Nanobody design against a YlxR domain-containing protein

The target was a small YlxR domain-containing protein from Propionibacteriales, and the sequence used may be just one domain of it. The binding site combined a helical surface with a short strand and neighboring loops. The binder was a 115-residue nanobody. None of these designs was made or assayed, so every structure and outcome here is computed rather than measured.

Target sequence: MDSLLGDTRHEDGPVRTCVGCRQRATKRELLRVVARSDSDDQDASWSVEPDPTGSAAGRGAHLHPTDTCLALAERSRAFARALRHDVRGRGVLRLDRLREHLAARTTTN

Starting nanobody: QVQLQESGGGLVQAGGSLRLSCAASGSTVSSNVMTWYRQAPGKQREWVATMYVDGDLSYASSVEGRFTLSRDNAKNTVYLQMNSLKPEDTAVYYCNLVKYVTEYWGQGTQVTVSS

Residues are numbered sequentially along each chain, without an antibody numbering scheme. On the target, Cys21, His64 and Thr66 lay in loops, Arg22 and Gln23 in a strand, and Thr68, Leu72, Arg75 and Ser76 on the helical surface.

In the starting model, the nanobody's CDR1 loop met the target's Cys21, Gln23 and Leu72. CDR2 reached from Arg22 to the helical surface, with the binder's Asp54 and Asp56 forming salt bridges to that arginine. CDR3 lay against the target's His64 and Thr68, while the framework residues Tyr37 and Trp47 met the target's Arg75. Mutations were made only in the nanobody. Each variant was built on and compared with the reference, meaning the best design up to that point.

Tyr52Glu, in CDR2, was predicted to be very harmful. The tyrosine had rested against the target's Arg22, Leu72 and Ser76 and hydrogen bonded to the backbone of Leu72. With glutamate, the complex could not be modelled with confidence. A negative charge might seem to suit the nearby arginine, but it probably could not replace a broad ring covering nonpolar surface. The starting design remained the reference.

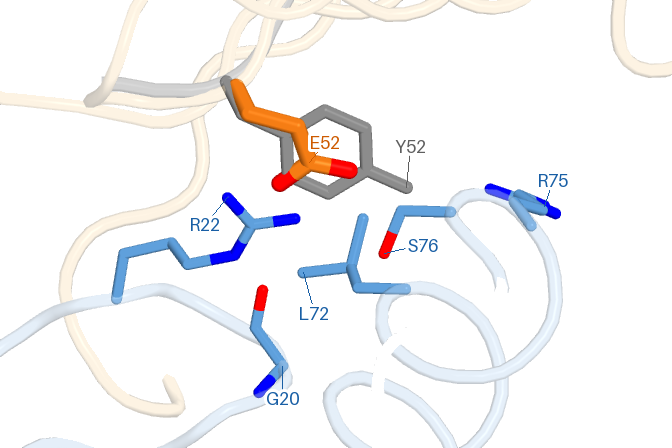
Tyr52Glu laid onto the earlier design's pose near the target's Arg22, Leu72 and Ser76, with the old side chain gray, the new one orange and target residues blue, as in all close-ups. In every panel, a dashed line is a polar contact in that particular model; the discussion ignores those that don't recur across predictions.

Asn32Gln, in CDR1, left computed binding about where it was. Both amides only grazed the target's Gln23, so the extra methylene brought no new interaction. Asparagine stayed.

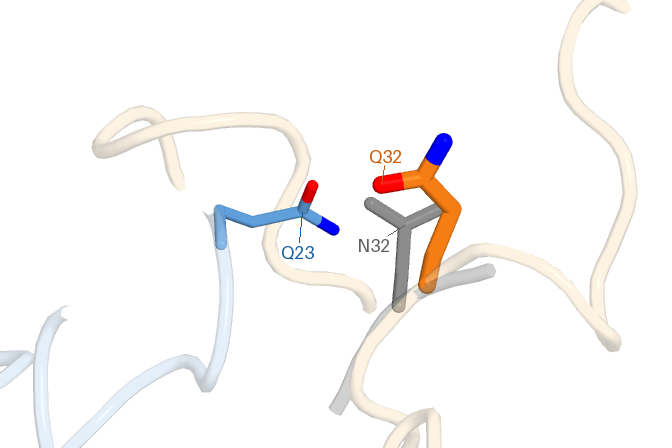
Asn32Gln beside the target's Gln23.

Ser31Asn in CDR1 and Tyr100Gly in CDR3 together outperformed the reference in silico. Position 31 kept its backbone hydrogen bond to the target's Gln23. Tyr100 had made only glancing contact with the target's Cys21, Gln23, Arg24 and Cys69, whereas the glycine formed a backbone hydrogen bond to Gln23. Shedding a bulky, little-used ring may have let the loop settle against the strand, although neither mutation was tried alone and the credit could not be divided. This variant became the reference.

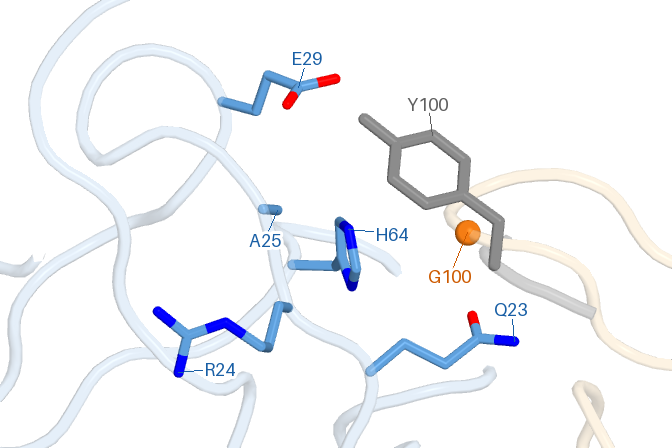
Tyr100Gly with the target's Gln23, Arg24 and His64.

With Val33Tyr, in CDR1, the variant underperformed badly in silico. The valine had fitted against the target's Cys21 and Leu72, and the tyrosine version yielded no reliable binding pose. The likely explanation was that this nonpolar spot had too little room for a large ring. Valine was retained.

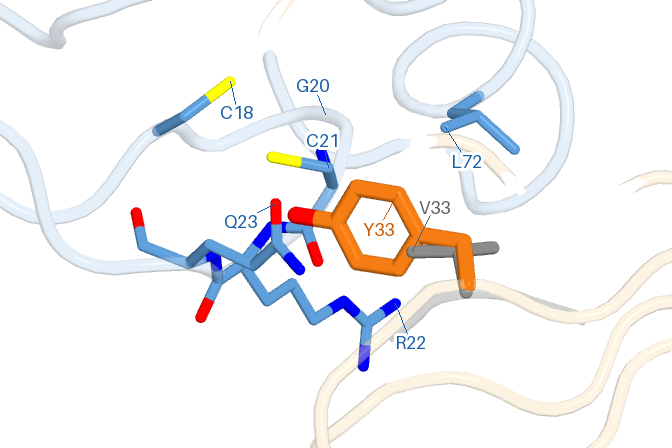
Val33Tyr laid onto the earlier design's pose, among the target's Cys21, Arg22, Gln23 and Leu72.

Thr35Val in CDR1, combined with Val98Phe in CDR3, was expected to reduce affinity sharply. Thr35 had just brushed the target's Leu72, and its replacement made no consistent contact. Val98 had sat against the target's Thr68, while the phenylalanine spread across Cys21, Thr68, Cys69 and Leu72. Touching more of the target therefore did not ensure a better prediction. The ring may have crowded the interface, or the threonine hydroxyl may have mattered within the nanobody. Both mutations were dropped.

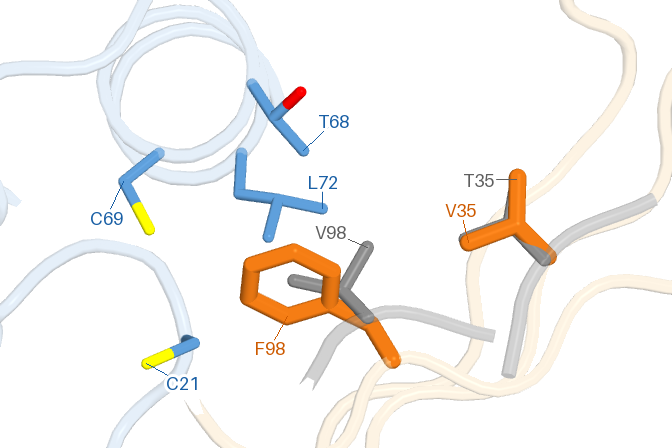
Val98Phe and Thr35Val with the target's Cys21, Thr68, Cys69 and Leu72.

The modelled interaction got weaker with Val98Pro and Gly100His, both in CDR3. Proline kept the contact with the target's Thr68 and added Leu72. Histidine gave up the backbone hydrogen bond to the target's Gln23, instead leaning on His64 and making a backbone hydrogen bond to Thr66. The binder's Val101 lost its own contacts with those same two target residues. This suggested that the loop had traded away useful interactions, though either mutation could have been responsible. Neither was kept.

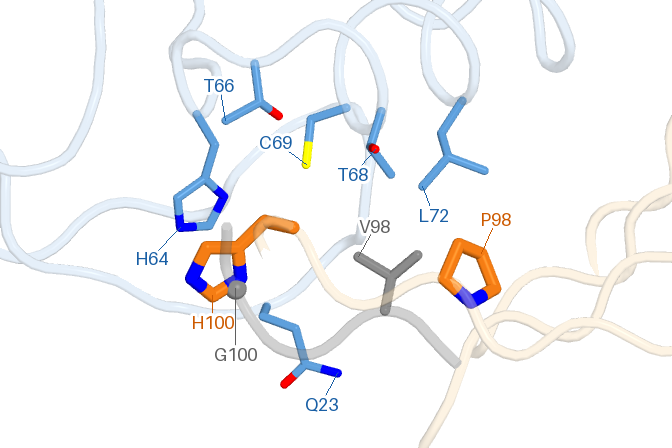
Gly100His and Val98Pro near the target's Gln23, His64, Thr66, Thr68 and Leu72.

Gly100Asn was predicted to be harmless, though it offered no gain. Asparagine preserved the backbone hydrogen bond to the target's Gln23. Glycine was thus not essential, and the position appeared to accept a small side chain that left this bond intact. The reference kept Gly100.

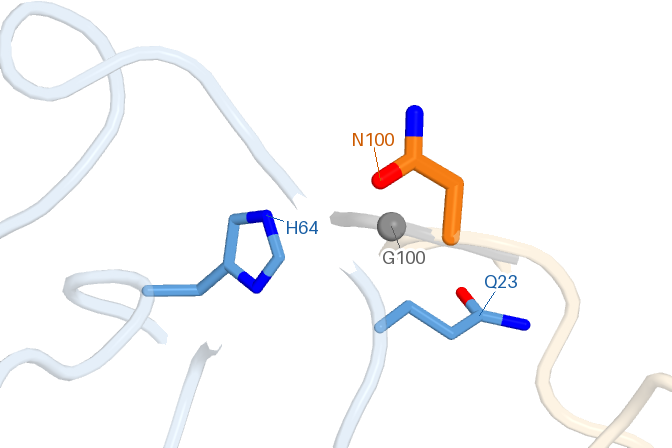
Gly100Asn with the target's Gln23 and His64.

Computed binding went down when Val98His was paired with Lys99Gln in CDR3. Position 98 exchanged its contact with the target's Thr68 for one with Cys21, and position 99 lost its faint touch on the target's Gln23. A polar ring may have been a poor substitute for an aliphatic side chain at 98, but the loss of the lysine's charge could also have contributed. The pair was discarded.

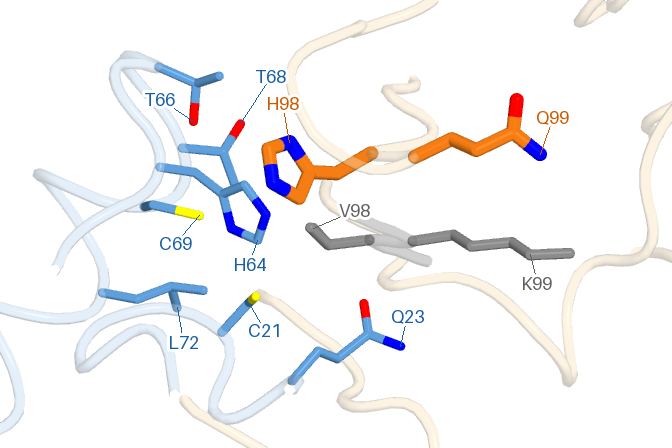
Val98His and Lys99Gln near the target's Cys21, Gln23 and Thr68.

Ser58Leu, in CDR2, was expected to enhance affinity. The serine had hydrogen bonded to the backbone of the target's Arg75 in the starting model, but in the current reference it hardly reached that residue. Leucine lay against both Arg75 and Ser76, while the binder's Tyr52 lost its contact with Ser76. Arginine has a long hydrocarbon stem beneath its charged tip, and the leucine plausibly covered this kind of surface better than serine could. This variant became the reference.

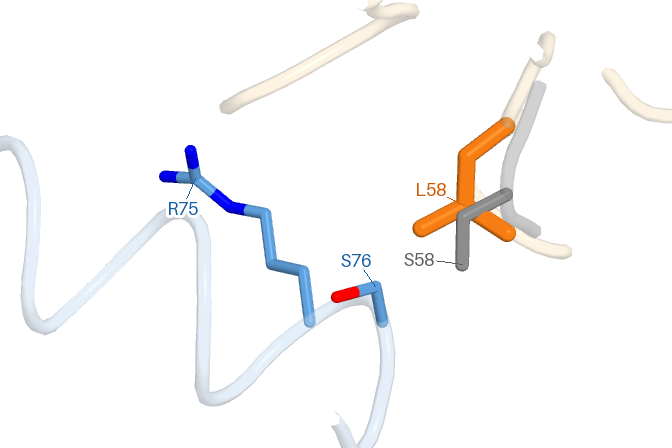
Ser58Leu beside the target's Arg75 and Ser76.

Val98Leu performed about as well as the new reference in silico. In that reference, the valine touched both Thr68 and Leu72 of the target. Leucine kept Thr68, lost Leu72 and made a backbone hydrogen bond to the target's Gln23, while the binder's Asn32 lost a hydrogen bond it had by then formed with Gln23. The gains and losses may have cancelled, and valine stayed.

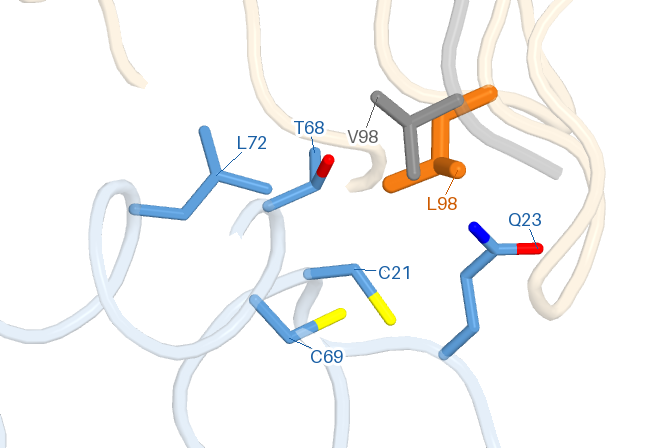
Val98Leu with the target's Gln23, Thr68 and Leu72.

Tyr52Phe together with Lys99Arg left the modelled interaction essentially unchanged. Phenylalanine still rested against the target's Arg22 and Leu72, but without a hydroxyl it made no hydrogen bond to the Leu72 backbone. Arginine at 99 merely skimmed the target's Gln23, as lysine had. The pair was not adopted.

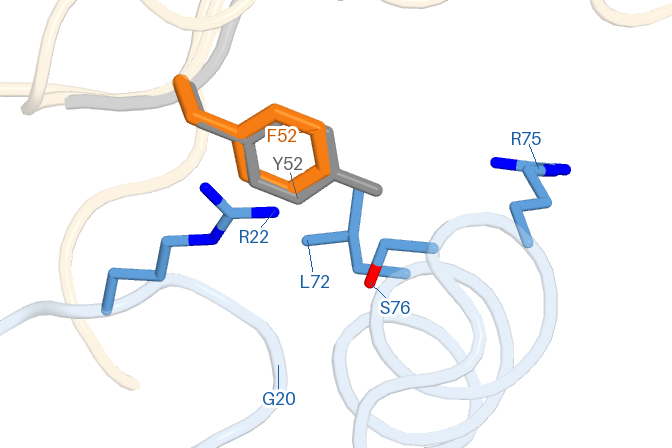
Tyr52Phe with the target's Arg22, Leu72, Arg75 and Ser76.

Tyr52Phe on its own was predicted to be neutral. Again the ring held its place against the target's Arg22 and Leu72, and the hydrogen bond disappeared. Set beside the glutamate result, this implied that the aromatic ring supplied most of the position's value. The reference kept tyrosine.

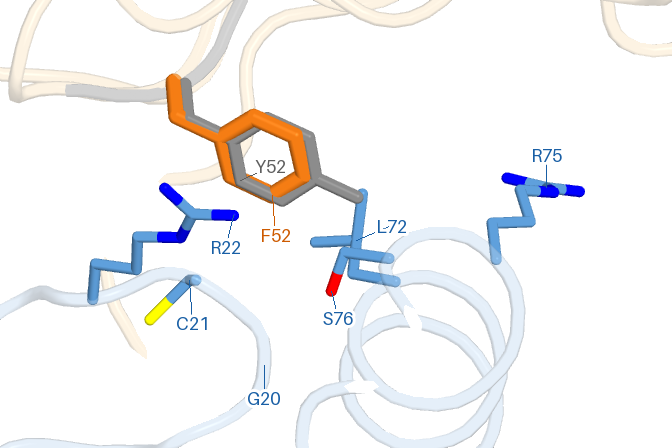
Tyr52Phe near the target's Cys21, Arg22 and Leu72.

Combining Val33Pro with Tyr52Phe lowered computed binding. Proline touched the target's Cys21 and Leu72, just as valine had. Phenylalanine lay against the target's Arg22, Leu72 and Ser76, again without the hydrogen bond to Leu72. Since that bond had been dispensable before, the contacts did not readily explain the decline. The combination was rejected.

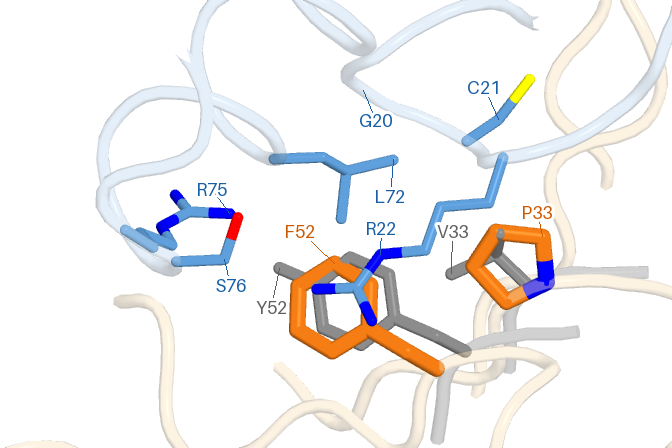
Tyr52Phe and Val33Pro with the target's Cys21, Arg22, Leu72 and Ser76.

Val33Pro alone was expected to leave affinity about the same. Proline maintained the contacts with the target's Cys21 and Leu72, and the binder's Tyr52 regained contact with Ser76. A compact nonpolar residue seemed sufficient at 33. The preceding decline thus belonged to the combination, perhaps because both mutations altered the fit around the target's Leu72. Valine remained in place.

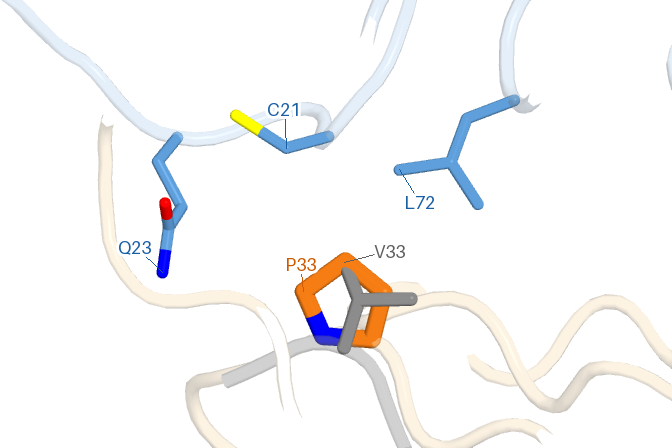
Val33Pro with the target's Cys21, Gln23 and Leu72.

Lys99Arg by itself made no appreciable difference to computed binding. Both long, positively charged side chains had only marginal contact with the target's Gln23, consistent with a position at the edge of the interface. Lysine was retained.

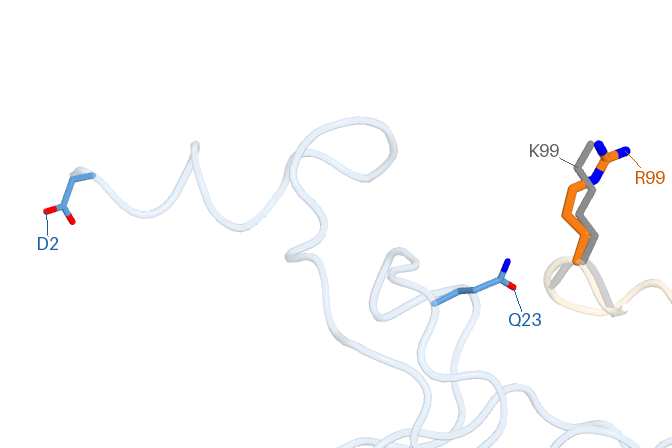
Lys99Arg with the target's Asp2 and Gln23.

A variant carrying Ser27Phe in CDR1 and Asp54Ser in CDR2 underperformed in silico. Position 27 had no lasting contact with the target in either form. At 54, serine lost the salt bridge to the target's Arg22, and the nanobody shifted. The binder's Val33 moved from the target's Leu72 to Gln23, Asn32 and Tyr52 lost their hydrogen bonds to the target, and the framework's Tyr37 and Trp47 picked up Thr68 and Leu72, respectively. Losing the salt bridge was the more obvious explanation, but an indirect effect of Phe27 could not be excluded. Neither mutation was carried forward.

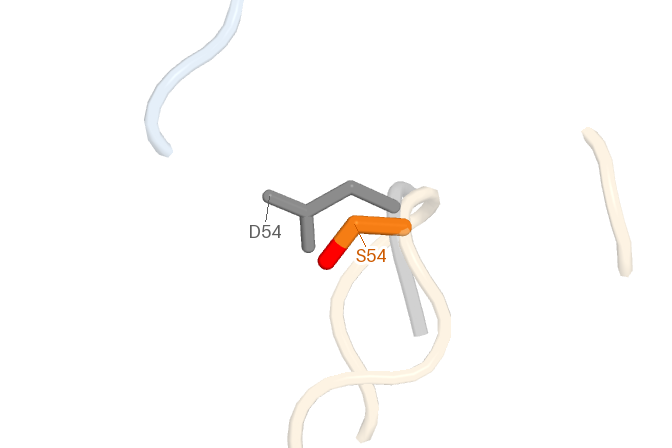
Asp54Ser, with the old binder laid onto the new pose and no target residue close enough to be drawn.

Val53Leu in CDR2, along with Lys99Arg, was predicted to be neither helpful nor harmful. Leucine lay against the target's Arg22 and Gln23, as valine had, and the binder's Asp56 added some packing against Arg22. Arg99 again only brushed the target's Gln23. Position 53 apparently had room for a somewhat larger aliphatic group but gained little from it. The reference stood.

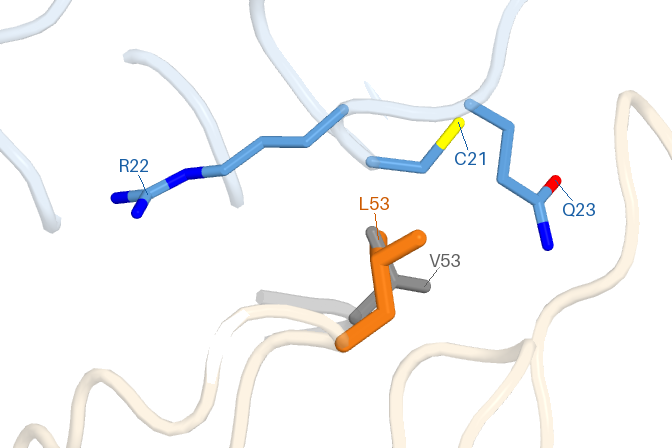
Val53Leu with the target's Cys21, Arg22 and Gln23.

With Asn32Tyr and Val98Leu, the modelled interaction stayed at roughly the same strength. Tyrosine replaced the asparagine's hydrogen bond to the target's Gln23 with a slight touch. Leucine kept the target's Thr68 and lost Leu72, this time without bonding to Gln23. Neither lost contact appeared essential, and the variant was not adopted.

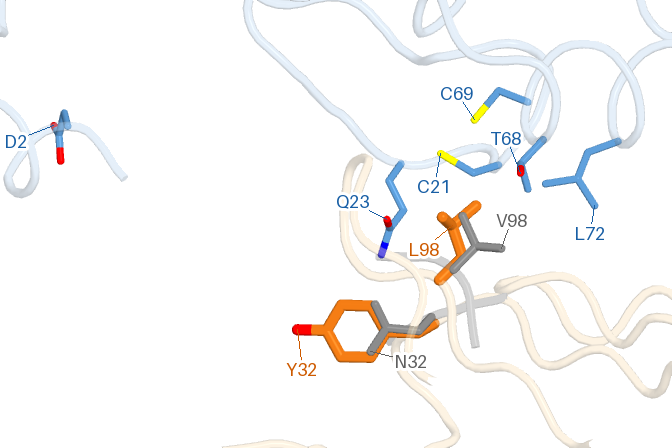
Val98Leu and Asn32Tyr with the target's Gln23, Thr68 and Leu72.

Lys99Pro sent computed binding steeply down. The lysine had scarcely touched the target's Gln23, and proline made no stable contact, yet the whole pose moved. The binder's Asn31 and Asn32 lost their hydrogen bonds to Gln23 and Val33 left the target's Leu72, while the framework's Tyr37 and Trp47 found Thr68 and Ala71, respectively. Proline restricts the backbone and lacks an amide hydrogen, so it probably distorted CDR3, although loss of the positive charge may also have mattered. The mutation was discarded.

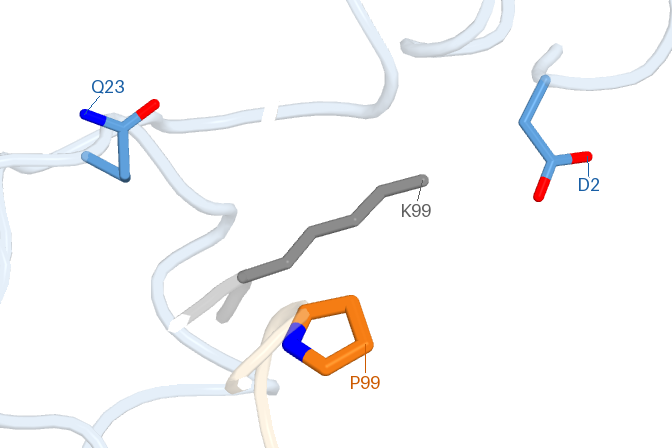
Lys99Pro with the target's Asp2 and Gln23.

The best design overall carried Ser31Asn, Ser58Leu and Tyr100Gly. It outperformed the starting nanobody by a wide margin in silico, and its predicted interface was of moderate confidence.

Final nanobody: QVQLQESGGGLVQAGGSLRLSCAASGSTVSNNVMTWYRQAPGKQREWVATMYVDGDLLYASSVEGRFTLSRDNAKNTVYLQMNSLKPEDTAVYYCNLVKGVTEYWGQGTQVTVSS

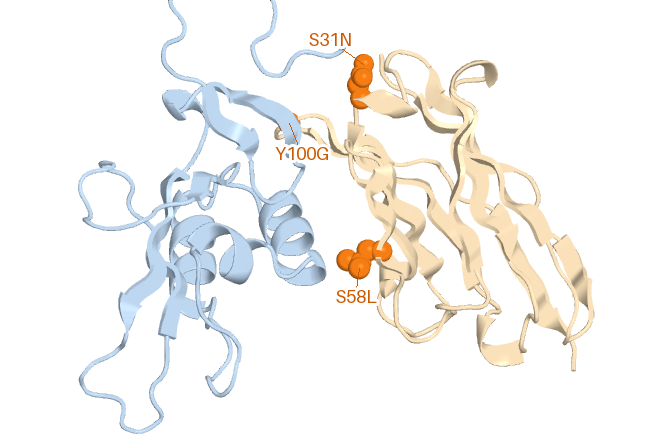
The final complex, with the target pale blue, the binder pale orange and the side chains that differ from the start shown as orange spheres.

Taken together, the predictions favored a close fit around the target's Cys21 and Leu72, flanked by polar interactions. On the binder, that meant a compact nonpolar residue at 33, an aromatic ring at 52 against the target's Arg22 and Leu72, and valine or leucine at 98 against Thr68. Leucine at 58, covering the target's Arg75 and Ser76, was the only predicted improvement traceable to a single mutation. The target's Gln23 was met by backbone hydrogen bonds from the binder's positions 31 and 100, with glycine or asparagine suiting 100. The binder's Asp54 and Asp56 paired with Arg22 and seemed worth keeping, although neither was tested alone. The binder's Tyr37 and Trp47 against Arg75, Val101 against His64 and Thr66, and Glu103 against Thr68 completed the interface but were never varied.

The predictions argued against glutamate at binder position 52, a large ring at 33, proline at 99 in place of lysine or arginine, and combining Pro33 with Phe52. More tentatively, because these came only in pairs, they disfavored phenylalanine, histidine or proline at 98, histidine at 100, and removing the acidic side chain at 54.